Interviewer: What stands out at this site on the target, 4-hydroxy-3-methylbut-2-enyl diphosphate reductase from Caldisericota?

Designer: A phenylalanine on a strand whose backbone is open to pairing with a binder. Every structure and binding effect we discuss is computed, with none measured.

Interviewer: The target sequence is: MRRVSRRKIIIAKNIGFCSGVERAVKLAEESLSQCKKVYTLDALLHNEKEMQRLKEKGVSVLTDLKQKGKVVLLPAHGSTAIERKKADENFEKVINTVCPFVLRTVQIIEKLKKEHYKIAIVGDRGHREVKVLSDAASYNLLGVFQDRDEIKKELKTLKIGVVAQSTMEQGTFFSIVTELITIADELIFFNTICKETLSRQAEAKEIAKKADCMLVIGDKTSANSCRLFQMVKEINEYSYFIQTEDDLVIIPFERFNIIGIASGTSTPYWLIEKVVRGIKK

The starting minibinder is: MLHPLDFEGLDYTIRIRRRIDEDGDLYVVVEVDTDDGVVEVTLRPRPGDAVVVRIELDDDNELVVIVSRDANGEITVEFFFRRPDDDDD

Predicted complex (target, then binder):
């Protein structure tokens, strides 16, 4: 019998689709049971392999808001008022898959506007959720901030209300809030980071401390996957970003006894299983 | 009102206000709204002095607020979050 090196794999409990993405995919598949072709306003989630799987089942991403059809899904990360209006005009059925936590943050913004706050959004510029929150803030938008150094003294404002993109890193959110108070007479903030996101980040950090090697499974187009990778890389220098099992070939597994695994919120379980099987080979 | 109980899944809301009393003196009010109720703290440092308040938010987070007044009466507010078992970070 050949001697076998014992290799331990620690898989995060908080892994795969978050509840919002899982709900959006489920609604897409349910719609396909009733209609052979279903449209989505934007990519339903930020994983190219999963989007390709859905495309093969009949999901098409809109390339133009003028396009017409029977069924359109609005993304889990939300939609702007104009996008919803165009969807209603051009489709027989509109299914809004917006995550309840995104909707909650929009409601907070609306109440802040009624109380005359300027809105500071902590989040990634270019992310759909931030686009949606900025649309809600409208003329009350103070700005979108990704780090504390972006806050300038000329932004001094009487009343600032602060919300976060649901997938922000908590330490970054707090550092930005701390800086915002220096330019405000009154500041109120809401920690709108999703509890699933907080749990996922905390668990990944703990695994990264224990593991010899850390794998973060996700797509390069996913901001939360990239952020999760950056967080674990700061703790464990032997961290790798894995999009598919083919990426495993560059990893010197013979050097590692304990391998940790985490994923972004748009990473499907079937992809995680392929990666785990690839490690065991 | 902007209370965390109005919004599912929020554990706390924090509001910090700079105010002026009837004598024209600046002070700071910190309001922390949680499931357990509202804590409101008024901070009035003397010129050249500082006041520090520590407010436990949950098992993992403590809010520390430092309000300073310089010799000219100018108010500076600093705050940060720490774990409750940290002594001096």
């Amino acid at each position: 019998m050949r001697r076998v090196s014992r290799r331990k794999i620690i898989i995060a409990k908080n892994i795969g689709f978050c509840s919002g993405v899982e709900r959006a995919v489920k609604l897409a598949e349910e719609s396909l049971s009733q209609c052979k072709k279903v449209y989505t306003l934007d990519a339903l989630l930020h994983n190219e392999k999963e989007m390709q799987r859905l495309k093969e089942k009949g999901v098409s991403v809109l390339t133009d808001l003028k396009q017409k059809g029977k069924v359109v899904l609005l993304p889990a990360h939300g939609s702007t008022a104009i996008e919803r209006k165009k969807a209603d005009e051009n489709f027989e059925k509109v299914i809004n898959t917006v995550c309840p936590f995104v909707l909650r943050t929009v409601q907070i913004i609306e109440k802040l506007k009624k109380e005359h706050y300027k809105i500071a959004i902590v989040g990634d510029r270019g992310h759909r959720e931030v686009k949606v929150l900025s649309d809600a803030a409208s003329y009350n938008l103070l700005g979108v901030f990704q780090d504390r150094d972006e806050i300038k003294k000329e932004l001094k404002t009487l009343k600032i209300g602060v919300v976060a993109q649901s997938t922000m890193e908590q330490g970054t959110f707090f550092s930005i809030v701390t800086e915002l108070i220096t330019i405000a007479d009154e500041l109120i903030f809401f920690n709108t980071i999703c509890k699933e996101t907080l749990s996922r980040q905390a668990e990944a950090k703990e695994i990264a401390k224990k593991a010899d090697c850390m794998l973060v499974i996700g797509d390069k187009t996913s901001a939360n996957s990239c952020r999760l990778f950056q967080m674990v890389k700061e703790i464990n220098e032997y961290s790798y970003f894995i999009q598919t099992e083919d990426d495993l070939v560059i990893i010197p597994f013979e050097r590692f006894n304990i391998i940790g695994i985490a994923s972004g919120t748009s990473t499907p379980y079937w992809l995680i299983e392929k990666v785990v099987r690839g490690i065991k080979k | 009102m902007l209370h965390p109980l109005d919004f599912e899944g929020l554990d706390y809301t924090i509001r910090i206000r700079r105010r002026i009393d009837e004598d024209g003196d600046l002070y700071v009010v910190v309001e922390v709204d949680t499931d357990d109720g509202v804590v409101e703290v008024t901070l009035r440092p003397r010129p050249g002095d500082a006041v520090v308040v520590r407010i436990e938010l949950d098992d993992d987070n403590e809010l520390v607020v430092i309000v300073s007044r310089d010799a000219n009466g100018e108010i500076t507010v600093e705050f940060f979050f720490r774990r409750p078992d940290d002594d001096d970070d």

How do they meet?

Designer: Residues numbered above 100 are the target's here, and the rest are the binder's. That phenylalanine is F189. The binder's first strand pairs with the stretch from D185 to F189, its opening loop lies against the helix bearing R104 and K111, and its sixth strand meets F174 and T178. Each mutant is compared with the template, the best design so far.

Interviewer: Take R18->K + F81->A. In the first strand, R18 hydrogen-bonds to the backbones of A184 and D185, while F81 in the sixth rests against F174 and F189.

Designer: The pair is predicted to be advantageous and becomes the template. K18 keeps those bonds and adds I181, through both packing and a backbone bond. A81 makes no lasting contact. The binder shifts, bringing L5 to F174 and taking L2 off the helix. Removing a bulky ring may let it settle differently, but neither swap is isolated.

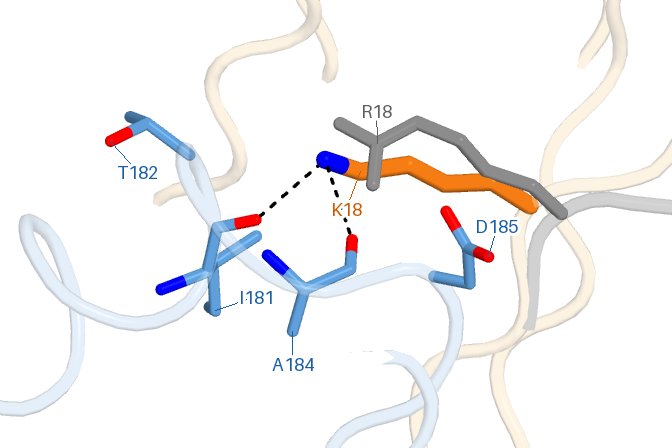
R18->K near target I181, A184 and D185, with the old side chain gray, the new one orange and target residues blue. Throughout, dashed lines are the polar contacts of just the one model drawn; the text follows the consensus of the predictions, so the two can differ.

Interviewer: What about Y12->R + R15->H + E74->Q? Loop residue Y12 hydrogen-bonds to N191. R15 bonds to Y117, lies over I188 and forms a salt bridge with E186. E74 grazes T182.

Designer: By the model, this mutant is far less likely to bind. R12 only brushes F189, and Q74 has no steady partner. H15 still hydrogen-bonds to Y117 and E186, but the salt bridge goes. Losing that charge pair or the tyrosine could explain it.

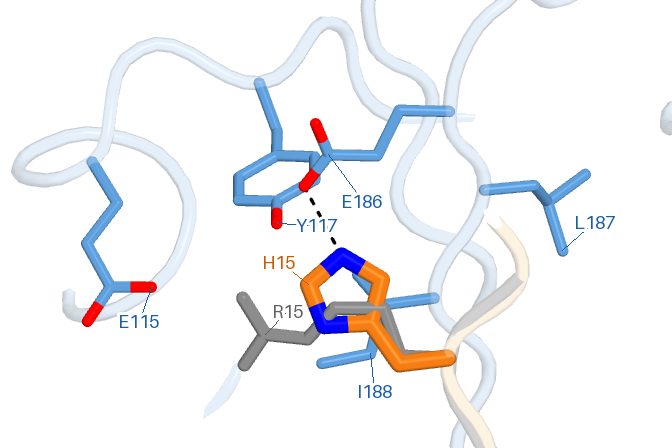
R15->H beside target Y117, E186 and I188.

Interviewer: And D6->Q + T13->N + I75->L? T13, in the first strand, sits against I188 and F190. D6 and I75 just reach Q170 and T182, respectively.

Designer: That is predicted to be damaging. N13 keeps both neighbours, while Q6 and L75 lose their faint contacts. Such small differences don't explain the decline.

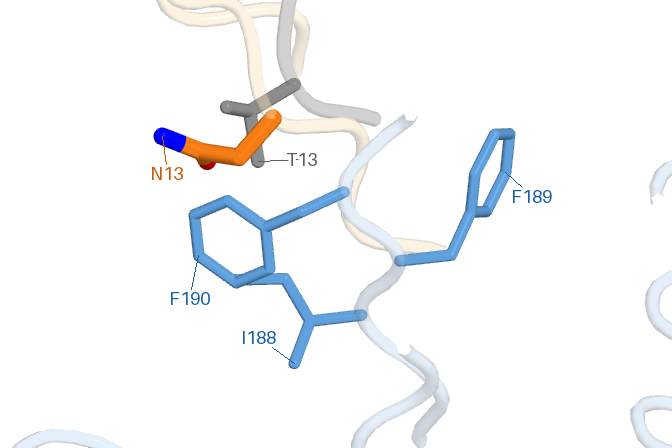
T13->N with target I188, F189 and F190.

Interviewer: T13->N appears again in T13->N + N61->I + F79->A. N61, in the fifth strand, has no regular partner, and F79, in the sixth, leans on F189.

Designer: This one is more likely to bind, by the model, so all three swaps enter the template. I61 meets F174, A79 fits against T178 and I181, and N13 holds its place. The binder shifts again: L2 returns to K111, L112 and E115, while L5 leaves F174 and K18 leaves I181. A nonpolar side chain at 61 and less bulk at 79 plausibly suit this greasy patch, though they share any credit with N13.

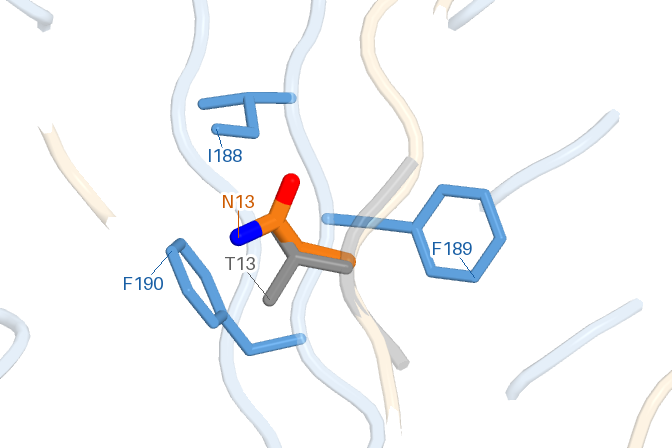
T13->N against target I188 and F190.

Interviewer: Consider E8->A + Y12->F + L57->F. E8 has a backbone hydrogen bond to R104, Y12 now rests on F189, and L57, in the fourth strand, touches F174.

Designer: The prediction is severely damaging. The binder moves, A8 and F57 lack stable contacts, F12 merely skims F189 and F190, and L2 loses the helix. With the loop and sheet both disturbed, blame is hard to assign.

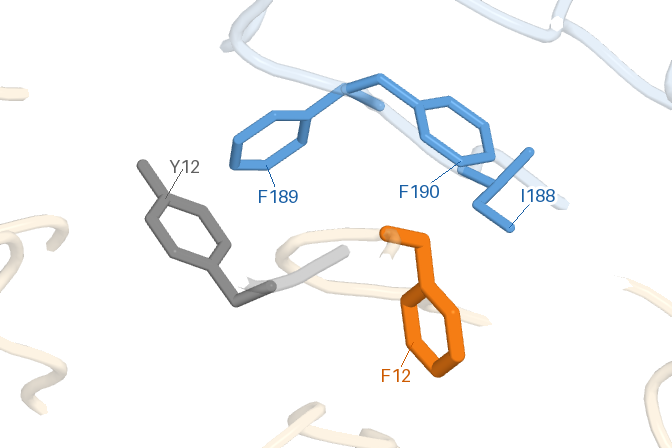
Y12->F near target F189 and F190, with the old binder overlaid on the new pose.

Interviewer: How does L10->G + I16->V fare? Loop residue L10 covers F190, and I16 touches I181 while pairing its backbone with L187.

Designer: It is predicted to be tolerated, with no gain, so the template stays. V16 does both of isoleucine's jobs, as a similar branched residue might. G10 gives up F190 and L2 slips off the helix, suggesting those contacts can be spared.

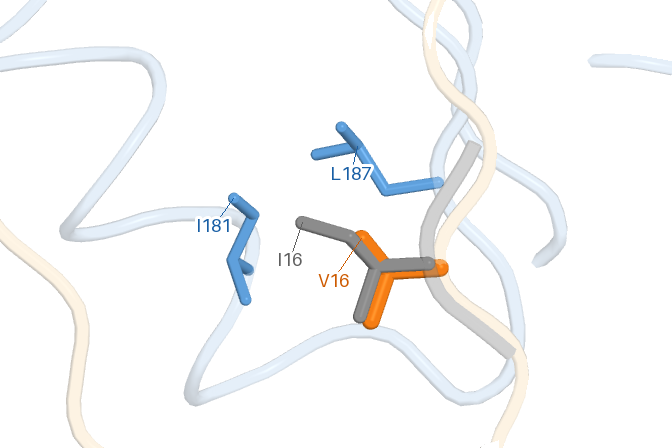
I16->V beside target I181 and L187.

Interviewer: Then F7->V + L10->D + D59->P? F7 nestles among R104, Q107, I108 and K111. L10 is on F190, and D59 sits in a loop with no steady target contact.

Designer: By the model, binding is about as likely as before, and the template stands. V7 and L2 lose the helix, P59 gains nothing, and D10 lies against K195. An acid near that lysine may compensate, or the helix contacts may matter little.

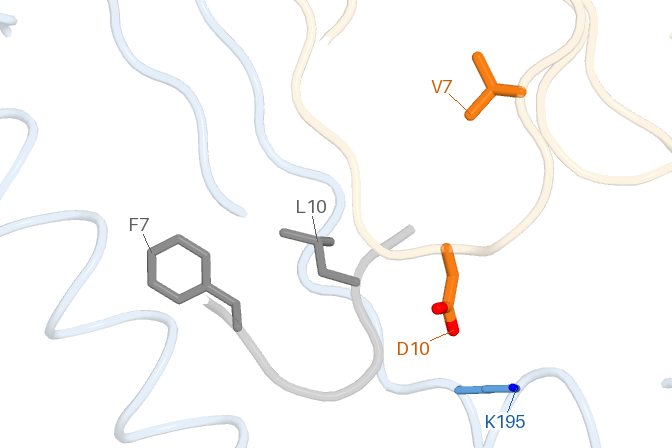
L10->D + F7->V with target K195, the old binder overlaid on the new pose.

Interviewer: What of I14->Y + R15->I + L57->V? I14 pairs its backbone with F189 and packs against it, R15 contacts E186 and I188, and L57 meets F174.

Designer: It is predicted to be highly damaging. No reliable bound arrangement emerges, so new contacts can't be read. Tyrosine might crowd the strand pairing, and isoleucine cannot form R15's salt bridge.

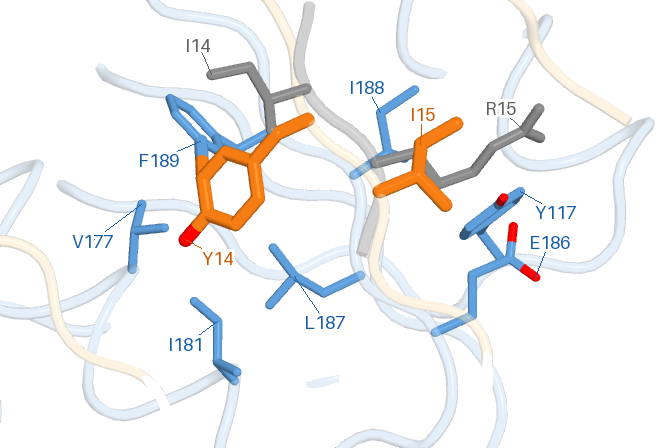
R15->I + I14->Y near target E186, I188 and F189.

Interviewer: Suppose I16->V + L57->F, where the old residues touch I181 and F174, respectively?

Designer: The model makes that less likely to bind. Both contacts persist, and K18 even gains bonds to the backbones of T182 and A184. Since V16 was tolerated alongside G10, I suspect the larger ring at 57, though the contacts show no clear fault.

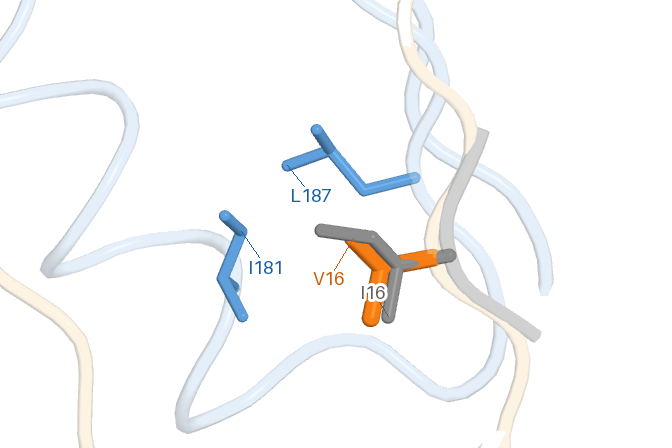
I16->V with target I181 and L187.

Interviewer: And Y12->F + I16->V, changing the residues against F189 and I181?

Designer: A large drop: the pair is predicted to be damaging. V16 keeps its contacts, but F12 has no firm hold, and L2 loses L112, E115 and I188. Given valine's earlier showing, the missing tyrosine hydroxyl is the likelier cause.

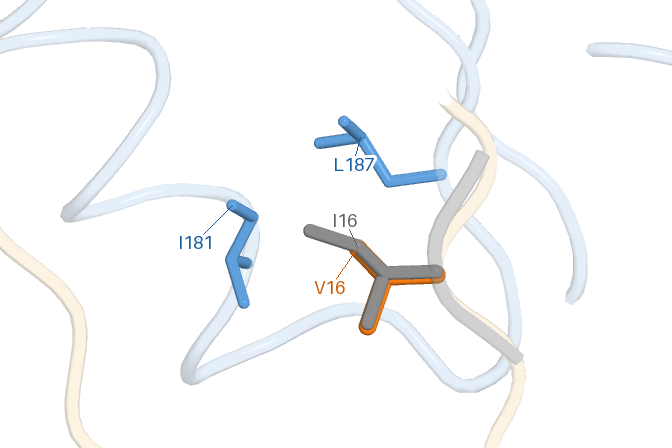
I16->V next to target I181 and L187.

Interviewer: Take I14->L + I61->V + L63->K. I14 and the fifth strand's L63 both press on F189, and I61 on F174.

Designer: This mutant is much less likely to bind, by the model, and finds no dependable placement. Lysine would put a charge into a nonpolar cluster, a plausible cost, although reshaping 14 and 61 may contribute.

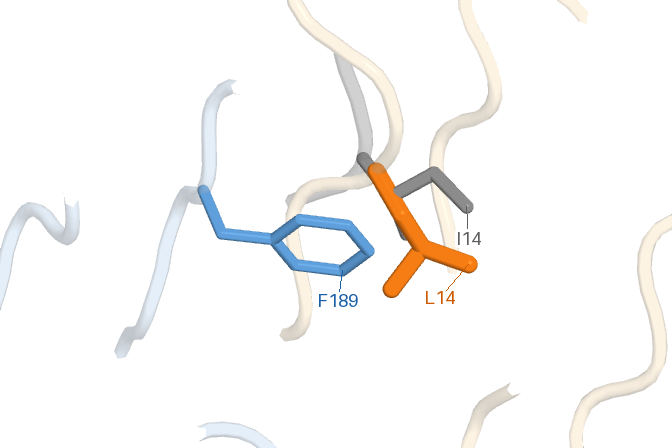
I14->L beside target F189.

Interviewer: What happens with Y12->F + D59->M + F80->A? Y12 lies on F189, D59 has no partner, and F80, in the sixth strand, grazes T178.

Designer: Together they are predicted to be very damaging. F12 only brushes F190 and N191, and L2 leaves the helix. M59 and A80 change little at the interface, which points toward position 12 again, though losing F80 could affect the binder's own fold.

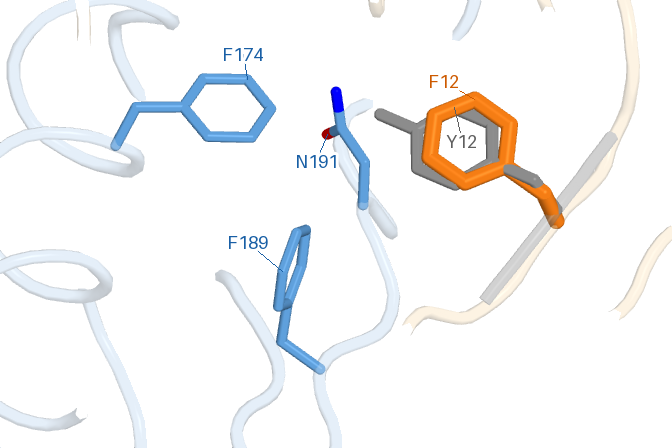
Y12->F among target F174, F189 and N191.

Interviewer: How about Y12->F + A71->E? Y12 is on F189, while A71 is a loop residue without a regular target contact.

Designer: Binding is far less likely, by the model. F12 settles against N191 instead, and E71 finds no partner. V77 gains I181 and A79 a backbone bond to T178, but L2 and F7 shed contacts. Every F12 mutant fares badly, so the hydroxyl may help position this loop, even though Y12 shows no steady hydrogen bond to the target in the template.

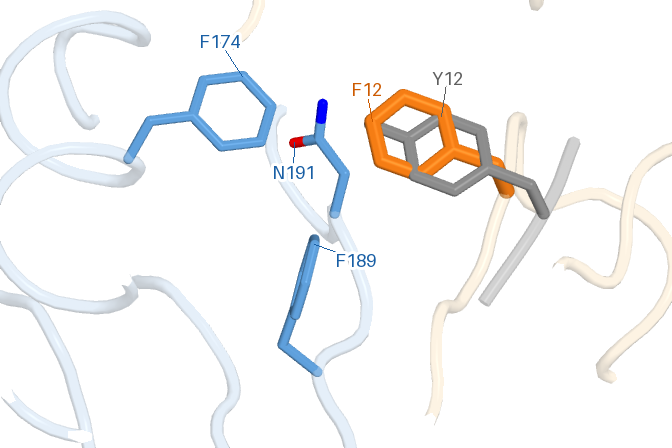
Y12->F with target F174, F189 and N191.

Interviewer: Consider L10->R + D59->A + D85->Q. L10 touches F190, and neither aspartate, in the loop or the binder's helix, holds the target.

Designer: The set is predicted to be strongly damaging, with no trustworthy complex. Glycine and aspartate were tolerated at 10, so losing leucine seems an unlikely cause. Arginine might be repelled by K195, and removing two acids makes the binder less negative still.

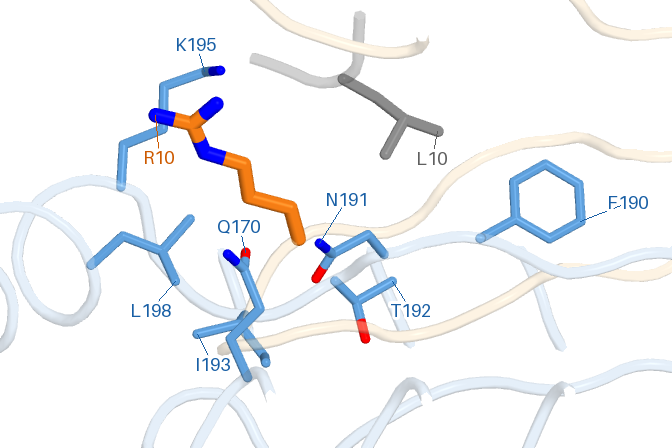
L10->R near target F190 and K195, with the mutant overlaid on the template's pose.

Interviewer: And L57->F + L63->I? These leucines contact F174 and F189, respectively.

Designer: The model finds it much less likely to bind. Yet F57 touches both rings, I63 reaches both plus T178, and K18 gains hydrogen bonds. The contacts don't explain the result. All the F57 mutants decline, perhaps because the ring strains the packing.

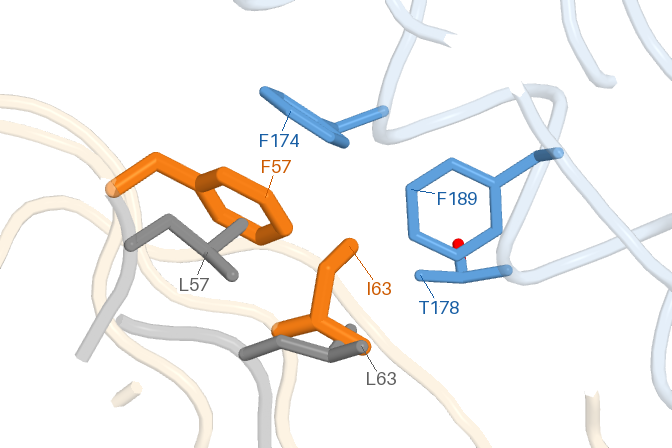
L63->I + L57->F against target F174, T178 and F189.

Interviewer: Which design comes out best?

Designer: The template carrying T13->N + R18->K + N61->I + F79->A + F81->A. By the model, it is far more likely to bind than the starting design.

Its sequence is: MLHPLDFEGLDYNIRIRKRIDEDGDLYVVVEVDTDDGVVEVTLRPRPGDAVVVRIELDDDIELVVIVSRDANGEITVEAFARRPDDDDD

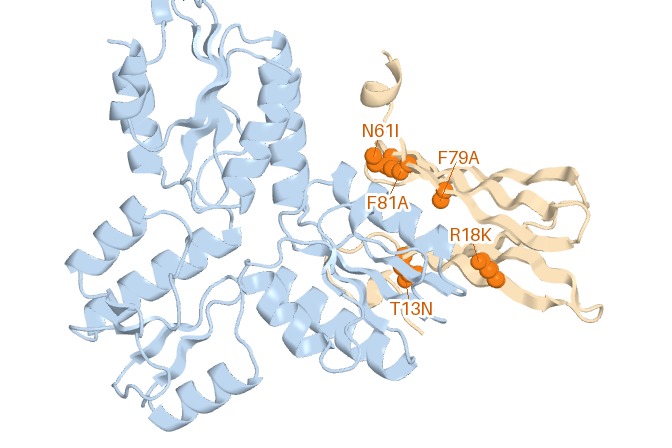
The final complex, with the target pale blue, the binder pale orange and side chains that differ from the start as orange spheres.

Interviewer: So what does this target want from a binder?

Designer: The predictions favor a strand paired with D185, L187 and F189 through binder positions 18, 16 and 14. They favor isoleucine at 14, isoleucine or valine at 16, arginine at 15 to meet E186, and tyrosine at 12. Around F174, T178, I181 and F189, they favor aliphatic side chains at 57, 61 and 63, with alanines at 79 and 81. The loop contacts at 2, 7 and 10 look more negotiable. Avoid phenylalanine at 12 or 57, and be wary of positive charge at 10 or 63, remembering that each of these lessons comes from swaps made in combination.